User: How can a small helical binder satisfy a surface that mixes exposed aromatic rings, charged side chains and backbone groups in need of hydrogen bonds? The target is the bacterial large ribosomal subunit protein bL9.

Target sequence: MEVVLLERVDKLGGIGDVVTVKPGFARNFLLPQEKALRATKANLERFEREREALEKRNAERAEAARKESEHLDGASFVLIRQASESGQLYGSVSTRDIAETVSTDDYKVTRDKVDLNNPIKTLGLHEIRLVLHPDVDVAVTINVARTPDEAERQAKGEDVIASAAEEDKALAEAQAAQLFEEGAEPEELAASEGEEETEEGGEAETAEAADEDADKA

Starting minibinder: PDFFYFFYRNVDLGQKIFDTDDITKEEFEAALDEAMEVLKRQGYDDDEIREFREKVKYFVKYILQ

Backbone model:
């Protein structure tokens, strides 16, 4: 069924667009709510006669809604969460969390207006679309960080995940060195450090039996 | 969650669920399952999702007839 839109319908089109939709969607949703008209010759002529008035009314509603939500468009919000050194959150950031963070006493955003396909599970800057009204959507930035200082660094463009990865690598190297001191059972490390440290006997990690504490002799 | 607002933002699902003359029972249930997964990812609990499912089924079965 072809219909002409009387207002913007997300993912279908804007005012005046003729779109094809399933007949039941038109009959049961778009037409009863006056979001569209059937694209008959008579209705298209009616729409063209009323086009300027409809576009003006739509623009006025969009401007009014945009003014009510002006504080949100392009705004950044900080969420403090616990995360691993690799930047993975121990939990996640959901639409509820985002809605609460962007809401104020004067302007409440419900969770169903947050356009989020999957919970946020990593640190960093995340651009989130809020669909506040049919004619108004805004983009906000959700800055997920472990501390307020980390949030400030991320806002300046610093990659805290890369820094965490470098710290994890340094920790792994320190742990490897510690294992080397304790008995050099990692054959890979022994090989990379040369042959004089380890017994070459291919003494596998399985020789971890406590009974081998004797000086190798 | 707001029933009509949900389908306004999820038009693909609305087209399937409200196309009562042409959709098969299997297609309807699949679209409804997809809608519930969207709600689950948005953090709604099982009771809220079940209530939404019942509202959609009631509306399609008894209001749109």

Advisor: It has to match different chemistry in different places. The starting binder reaches both a nonpolar patch around target F25 and F29 and a more polar region including target T95 and R111 through N117. All structures and binding effects described here come from computational prediction, not laboratory measurement. Each design is compared with the parent sequence, meaning the best so far.

User: What happens with V11L+D19S?

Advisor: The design ranks far worse. In the parent sequence, binder V11 rests against target L12 and F25, while binder D19 hydrogen-bonds to the backbone of target G24. Leucine may crowd the patch, or serine may fall short of that bond, but the variant has no reliable pose to tell us.

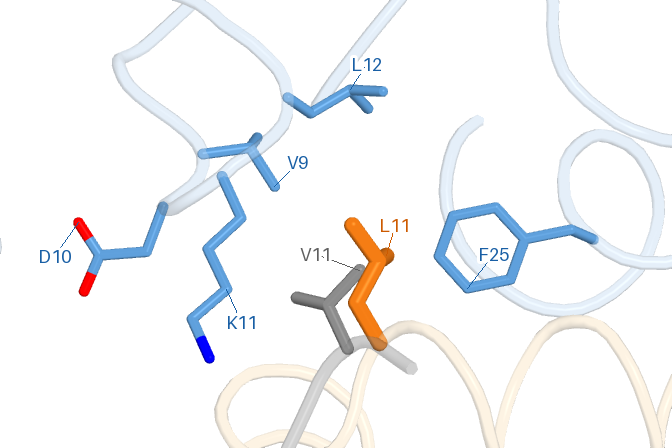
V11L is shown near target L12 and F25, with the old side chain gray, the new one orange and target residues blue. These views use one predicted model apiece and draw its polar contacts as dashes; the text counts only contacts that most of the models share.

User: And R41F+Q42M?

Advisor: This pair is predicted to impair binding. Binder R41 donates a hydrogen bond to the backbone of target N117, which a phenylalanine side chain cannot do. Binder Q42 bonds to target T95 and R111 through its own backbone, so methionine could in principle keep those bonds, but the new placement is uncertain.

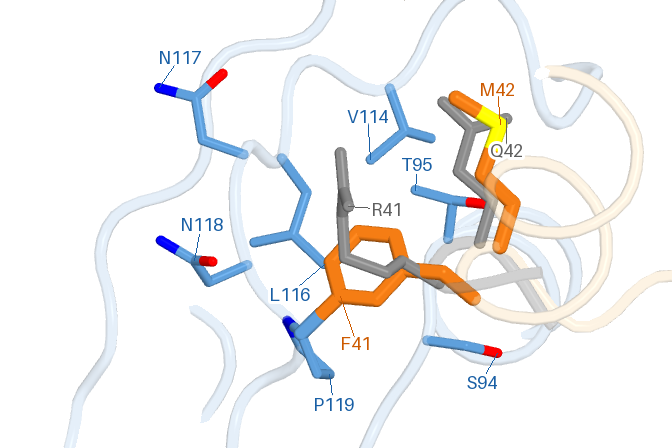
R41F+Q42M is shown with target T95, N117, N118 and P119.

User: What about T20D+D21K+R41V?

Advisor: The modelled interface deteriorates sharply, leaving no dependable pose. Binder D21 forms a salt bridge with target R27, and lysine would turn that attraction into repulsion. That is only one candidate cause, since binder T20, which grazes target R27 and N28, also changes, and valine removes the hydrogen-bonding side chain at 41.

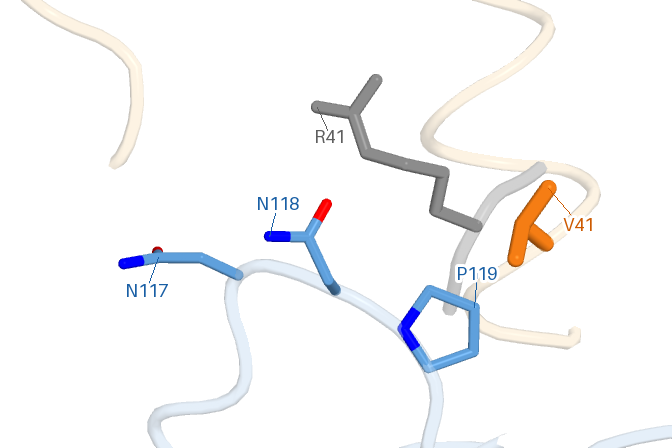
R41V is shown beside target N117, N118 and P119.

User: How does F3I+I49R+E54R fare?

Advisor: It ranks far worse and cannot be placed with confidence. None of the original residues touches the target consistently, so the contacts do not explain the loss.

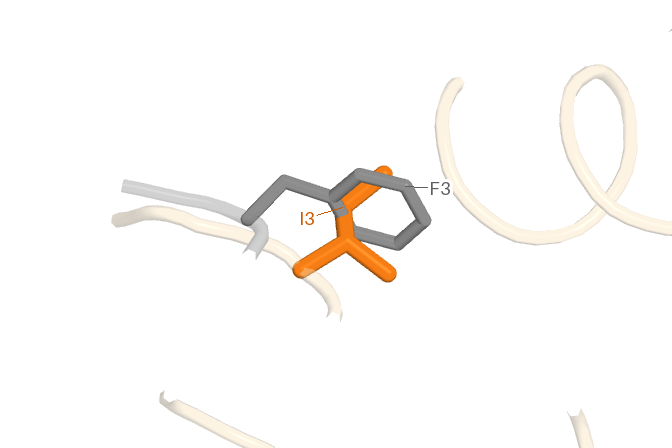
F3I is shown with the variant overlaid on the parent's pose and no target residue close enough to draw.

User: What does R41M+L64F do?

Advisor: It is predicted to diminish binding. Methionine cannot reproduce arginine's bond to target N117, and phenylalanine brings a larger ring where binder L64 meets target N28. Either could matter, and the new contacts are unresolved.

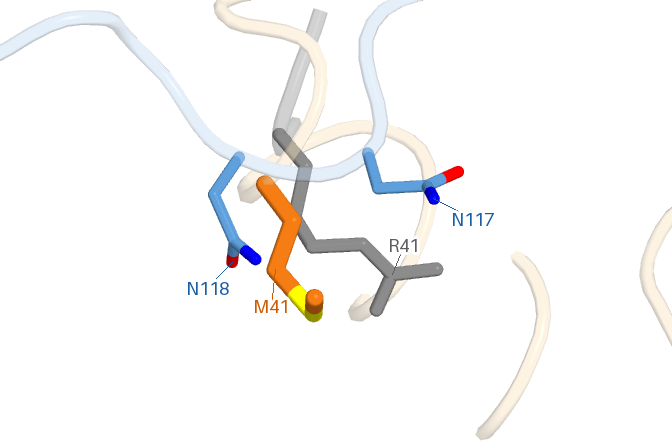
R41M is shown next to target N117 and N118.

User: And R9W alone?

Advisor: This substitution is predicted to be severely damaging, with no trustworthy pose. Binder R9 forms a salt bridge with target D115, hydrogen-bonds to the backbones of target D112 and V114, and lies against target V131. Tryptophan has neither the charge nor the flexible reach, which probably explains the loss.

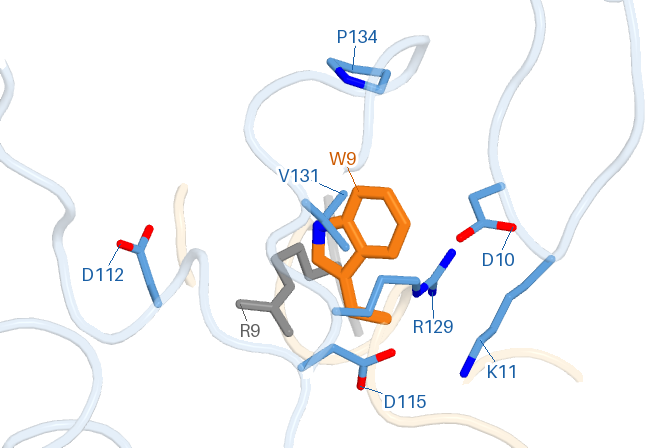
R9W is shown among target D112, D115, R129 and V131.

User: What comes of Y8L?

Advisor: The modelled interface improves, and Y8L joins the parent sequence. Tyrosine contacts target F29 and K35; leucine keeps both and adds target V9 as the binder shifts. A compact, branched side chain seems to fit this largely nonpolar spot better than a long aromatic one.

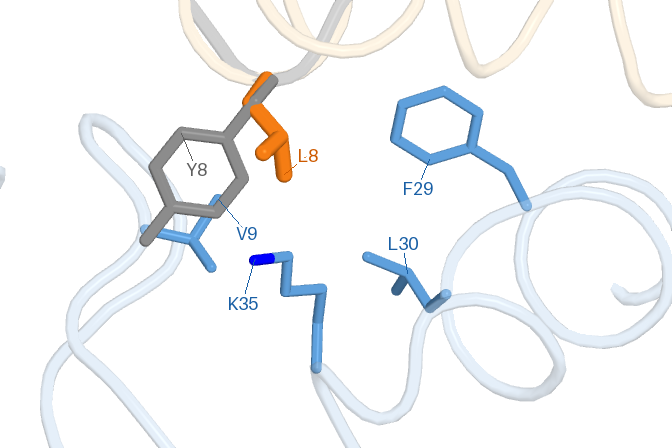
Y8L is shown near target V9, F29 and K35, with the old binder overlaid on the new pose.

User: From that parent, what about Q15V+K16F?

Advisor: The design ranks far worse, and its placement is unreliable. Binder Q15 lies across target V21 and F25 while hydrogen-bonding to the backbone of target K22. Valine is shorter and lacks the amide for that bond. Binder K16 has no persistent target contact, though its replacement may also contribute.

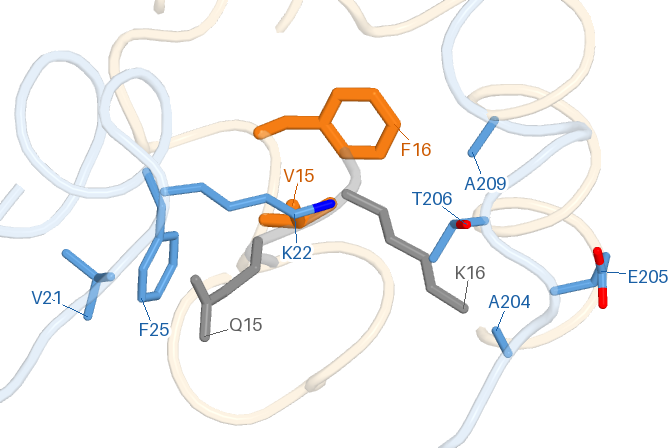
Q15V+K16F is overlaid on the parent's pose near target V21, K22 and F25.

User: And E27I+E34N+Q65D?

Advisor: Together they are predicted to impair binding greatly. No convincing pose emerges, and since none of these binder positions steadily engages the target in the parent, the contacts offer no reason.

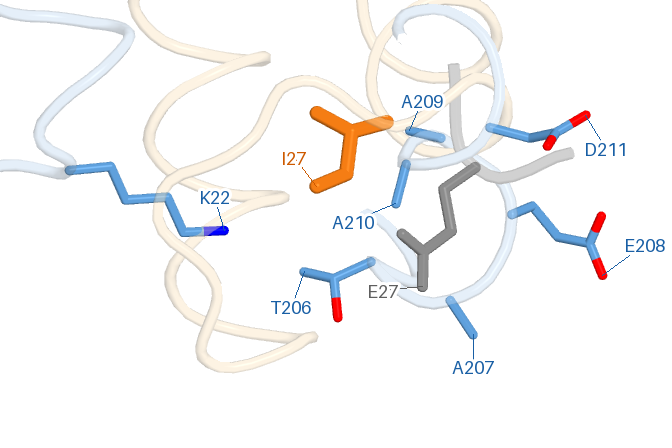
E27I is overlaid on the parent's pose near target K22 and T206 through D211.

User: How about Q15T+E26L?

Advisor: The modelled interface deteriorates severely, and the new contacts cannot be assigned. Binder E26 has no regular target partner, so suspicion falls on position 15. Threonine is polar but, like valine, short and branched near the backbone, suggesting that glutamine's reach toward target K22 matters.

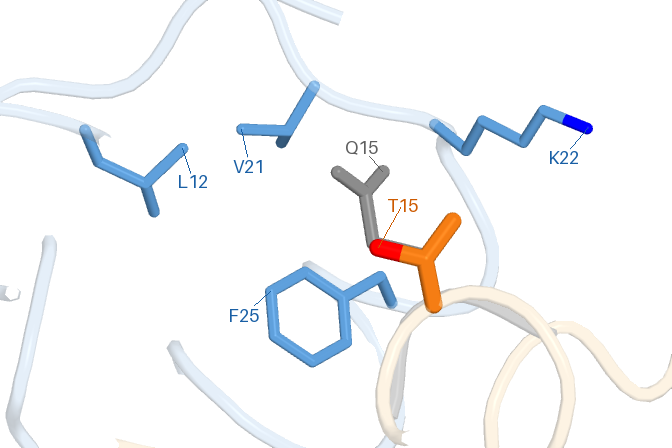
Q15T is shown with target L12, V21, K22 and F25.

User: What is the effect of F4Y+D19N+L64A?

Advisor: The combination ranks far worse, without a settled pose. It adds a hydroxyl where binder F4 meets target F29 and Q33, removes a negative charge beside target K22, and shortens the side chain resting on target N28. Any of these could be costly.

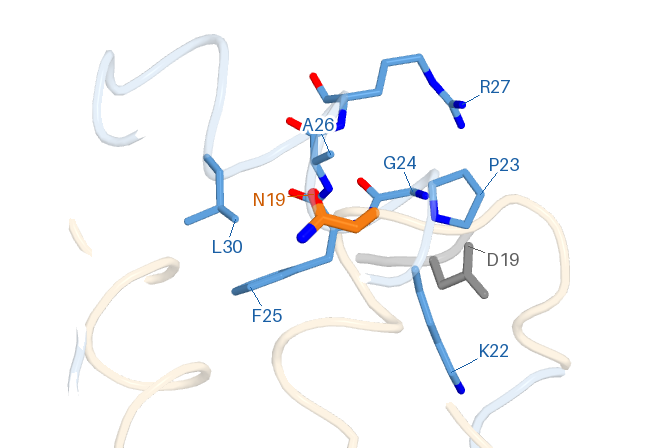
D19N is overlaid on the parent's pose beside target K22, G24 and R27.

User: And F7M+R9G+E27K?

Advisor: These substitutions are predicted to be highly damaging, and the binder's position becomes uncertain. Glycine removes the side chain that pairs with target D115 and bonds to the backbone of target D112. That agrees with R9W, although losing the binder F7 ring against target F29 may hurt too.

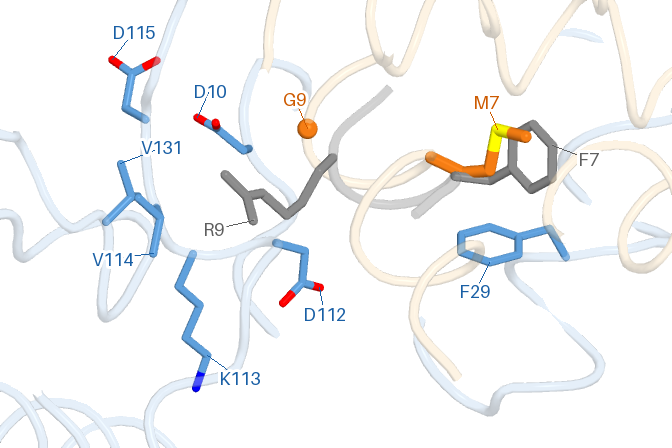
F7M+R9G is shown with target F29, D112 and D115.

User: What about D12Y+Q42Y?

Advisor: It ranks far worse. Binder D12 makes no lasting target contact, whereas binder Q42 sits backbone to backbone with target T95. A bulky ring might disturb that close approach, but there is no reliable pose to confirm it.

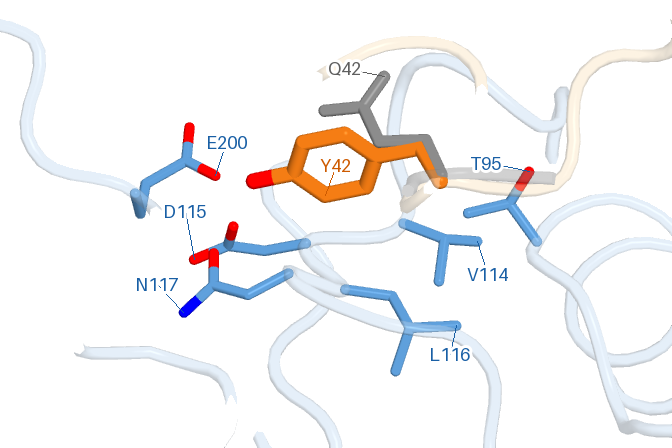
Q42Y is overlaid on the parent's pose near target T95 and V114 through N117.

User: How does I23V+R41M+L64F compare?

Advisor: This design ranks worse. Binder position 23 still has no steady target partner, methionine only brushes target N117 through P119 as arginine does in this parent, and phenylalanine keeps the contact with target N28. The pose shifts and binder E48 gains a salt bridge with target R96, so the contacts leave the decline unexplained.

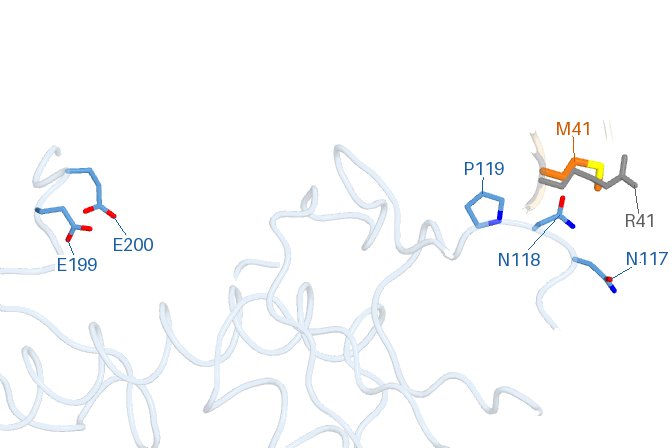
R41M is shown near target N117, N118 and P119.

User: And K25A+K61E?

Advisor: The pair is predicted to be tolerated, ranking about the same, and the parent sequence stays. Neither position holds a target contact before or after. The binder shifts and its L8 loses touch with target K35, which suggests that contact is dispensable.

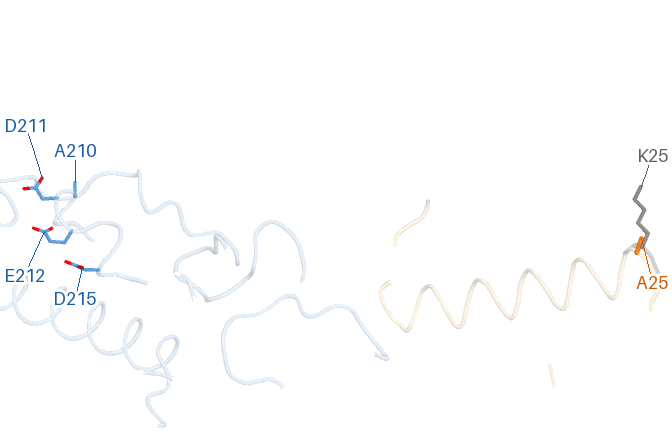
K25A is shown with target A210, D211, E212 and D215.

User: What does F3I+R41I do?

Advisor: It is predicted to boost binding, and both substitutions enter the parent sequence. Where arginine skims target N117, N118 and P119, isoleucine nestles against them. The pose shifts, and the backbone of binder Q42 regains a hydrogen bond to target R111. Position 3 has no steady contact either way, making R41I the likelier contributor, though it is not isolated. Shape may matter beyond nonpolar character, since phenylalanine, valine and methionine at 41 all appear in poorer designs, each alongside other substitutions.

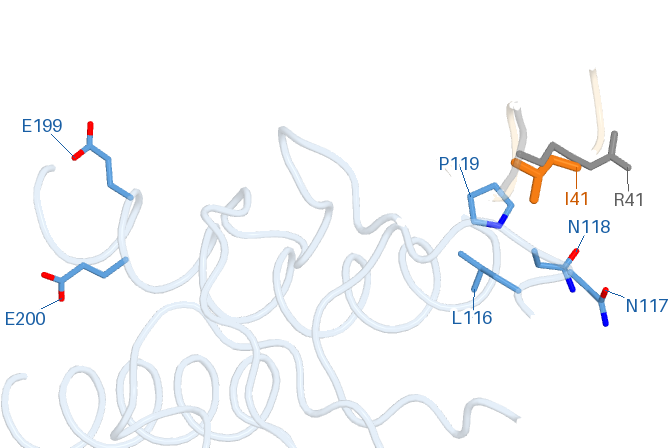
R41I is shown beside target L116 through P119.

User: What about Y5T+I63L?

Advisor: The modelled interface deteriorates. Binder Y5 lies against target D112 and K113 and hydrogen-bonds to the backbone of target V131, whereas threonine keeps only the D112 contact. Its hydroxyl probably cannot reach far enough, and the new contact between binder L63 and target N28 apparently does not compensate.

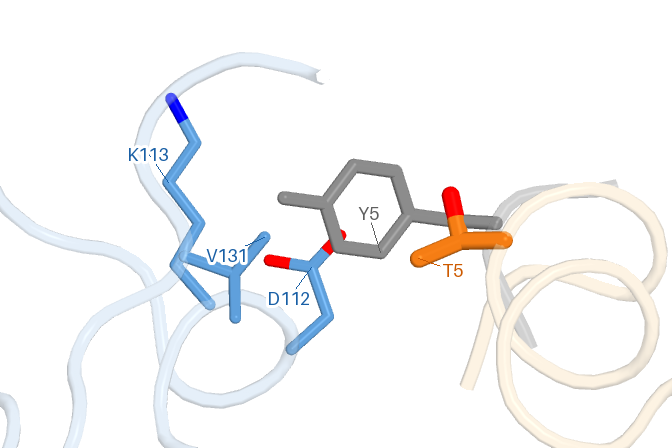
Y5T is shown with target D112, K113 and V131.

User: And D12E+T20I+I49R?

Advisor: This set is predicted to be advantageous and is carried forward. Binder T20 gives up a hydrogen bond to target N28, which isoleucine only grazes, and positions 12 and 49 have no steady target contact before or after. The contacts do not account for the gain.

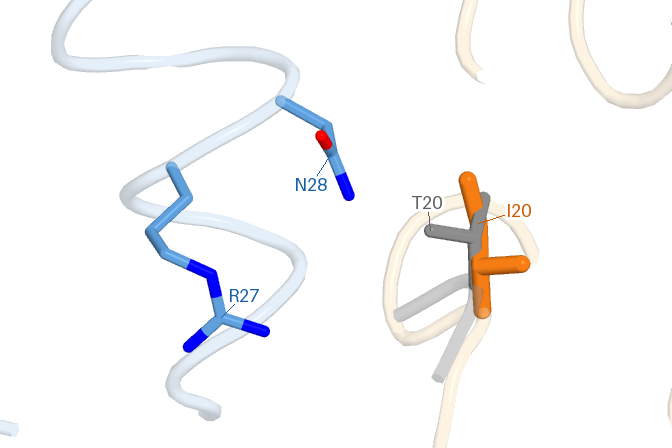
T20I is shown next to target R27 and N28.

User: Which design is best overall?

Advisor: The one carrying F3I+Y8L+D12E+T20I+R41I+I49R. It ranks far better than the start, and its interface is predicted with confidence.

Final sequence: PDIFYFFLRNVELGQKIFDIDDITKEEFEAALDEAMEVLKIQGYDDDERREFREKVKYFVKYILQ

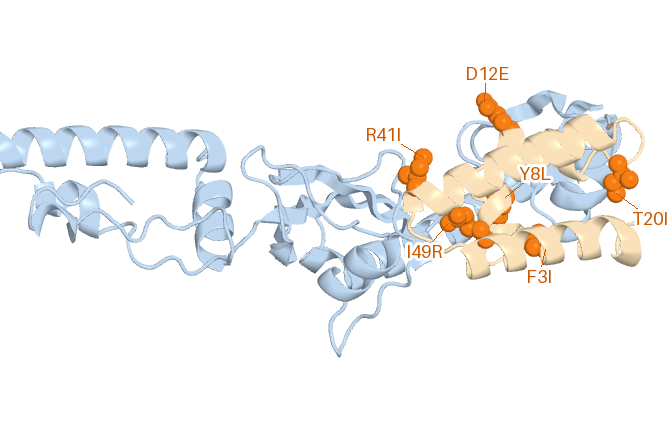
The whole final complex is shown with the target pale blue, the binder pale orange and side chains that differ from the start as orange spheres.

User: What does this target want from a binder?

Advisor: The predictions favor nonpolar cover for target F25 and F29, supplied by binder rings F4, F7 and F18 and the aliphatic L8 and V11. Leucine at 8 is the only gain traced to a single substitution. Around that patch, the favored binder keeps the long amide of Q15 and the carboxylate of D19 for target backbone groups, acidic D21 opposite target R27, and L64 against target N28.

In the polar region, they favor arginine at binder position 9 for target D115, tyrosine at 5 to reach the target backbone, and isoleucine at 41 against the target's N117 to P119 loop. Binder Q42 and Y44 engage the area of target T95 and R111, and binder E48 pairs with target R96.

The predictions argue most directly against replacing binder R9. Combined substitutions also caution against shortening binder Y5 or Q15, removing the negative charges at 19 and 21, or replacing Q42. Positions without target contacts need care too, because changing only those can greatly diminish predicted binding.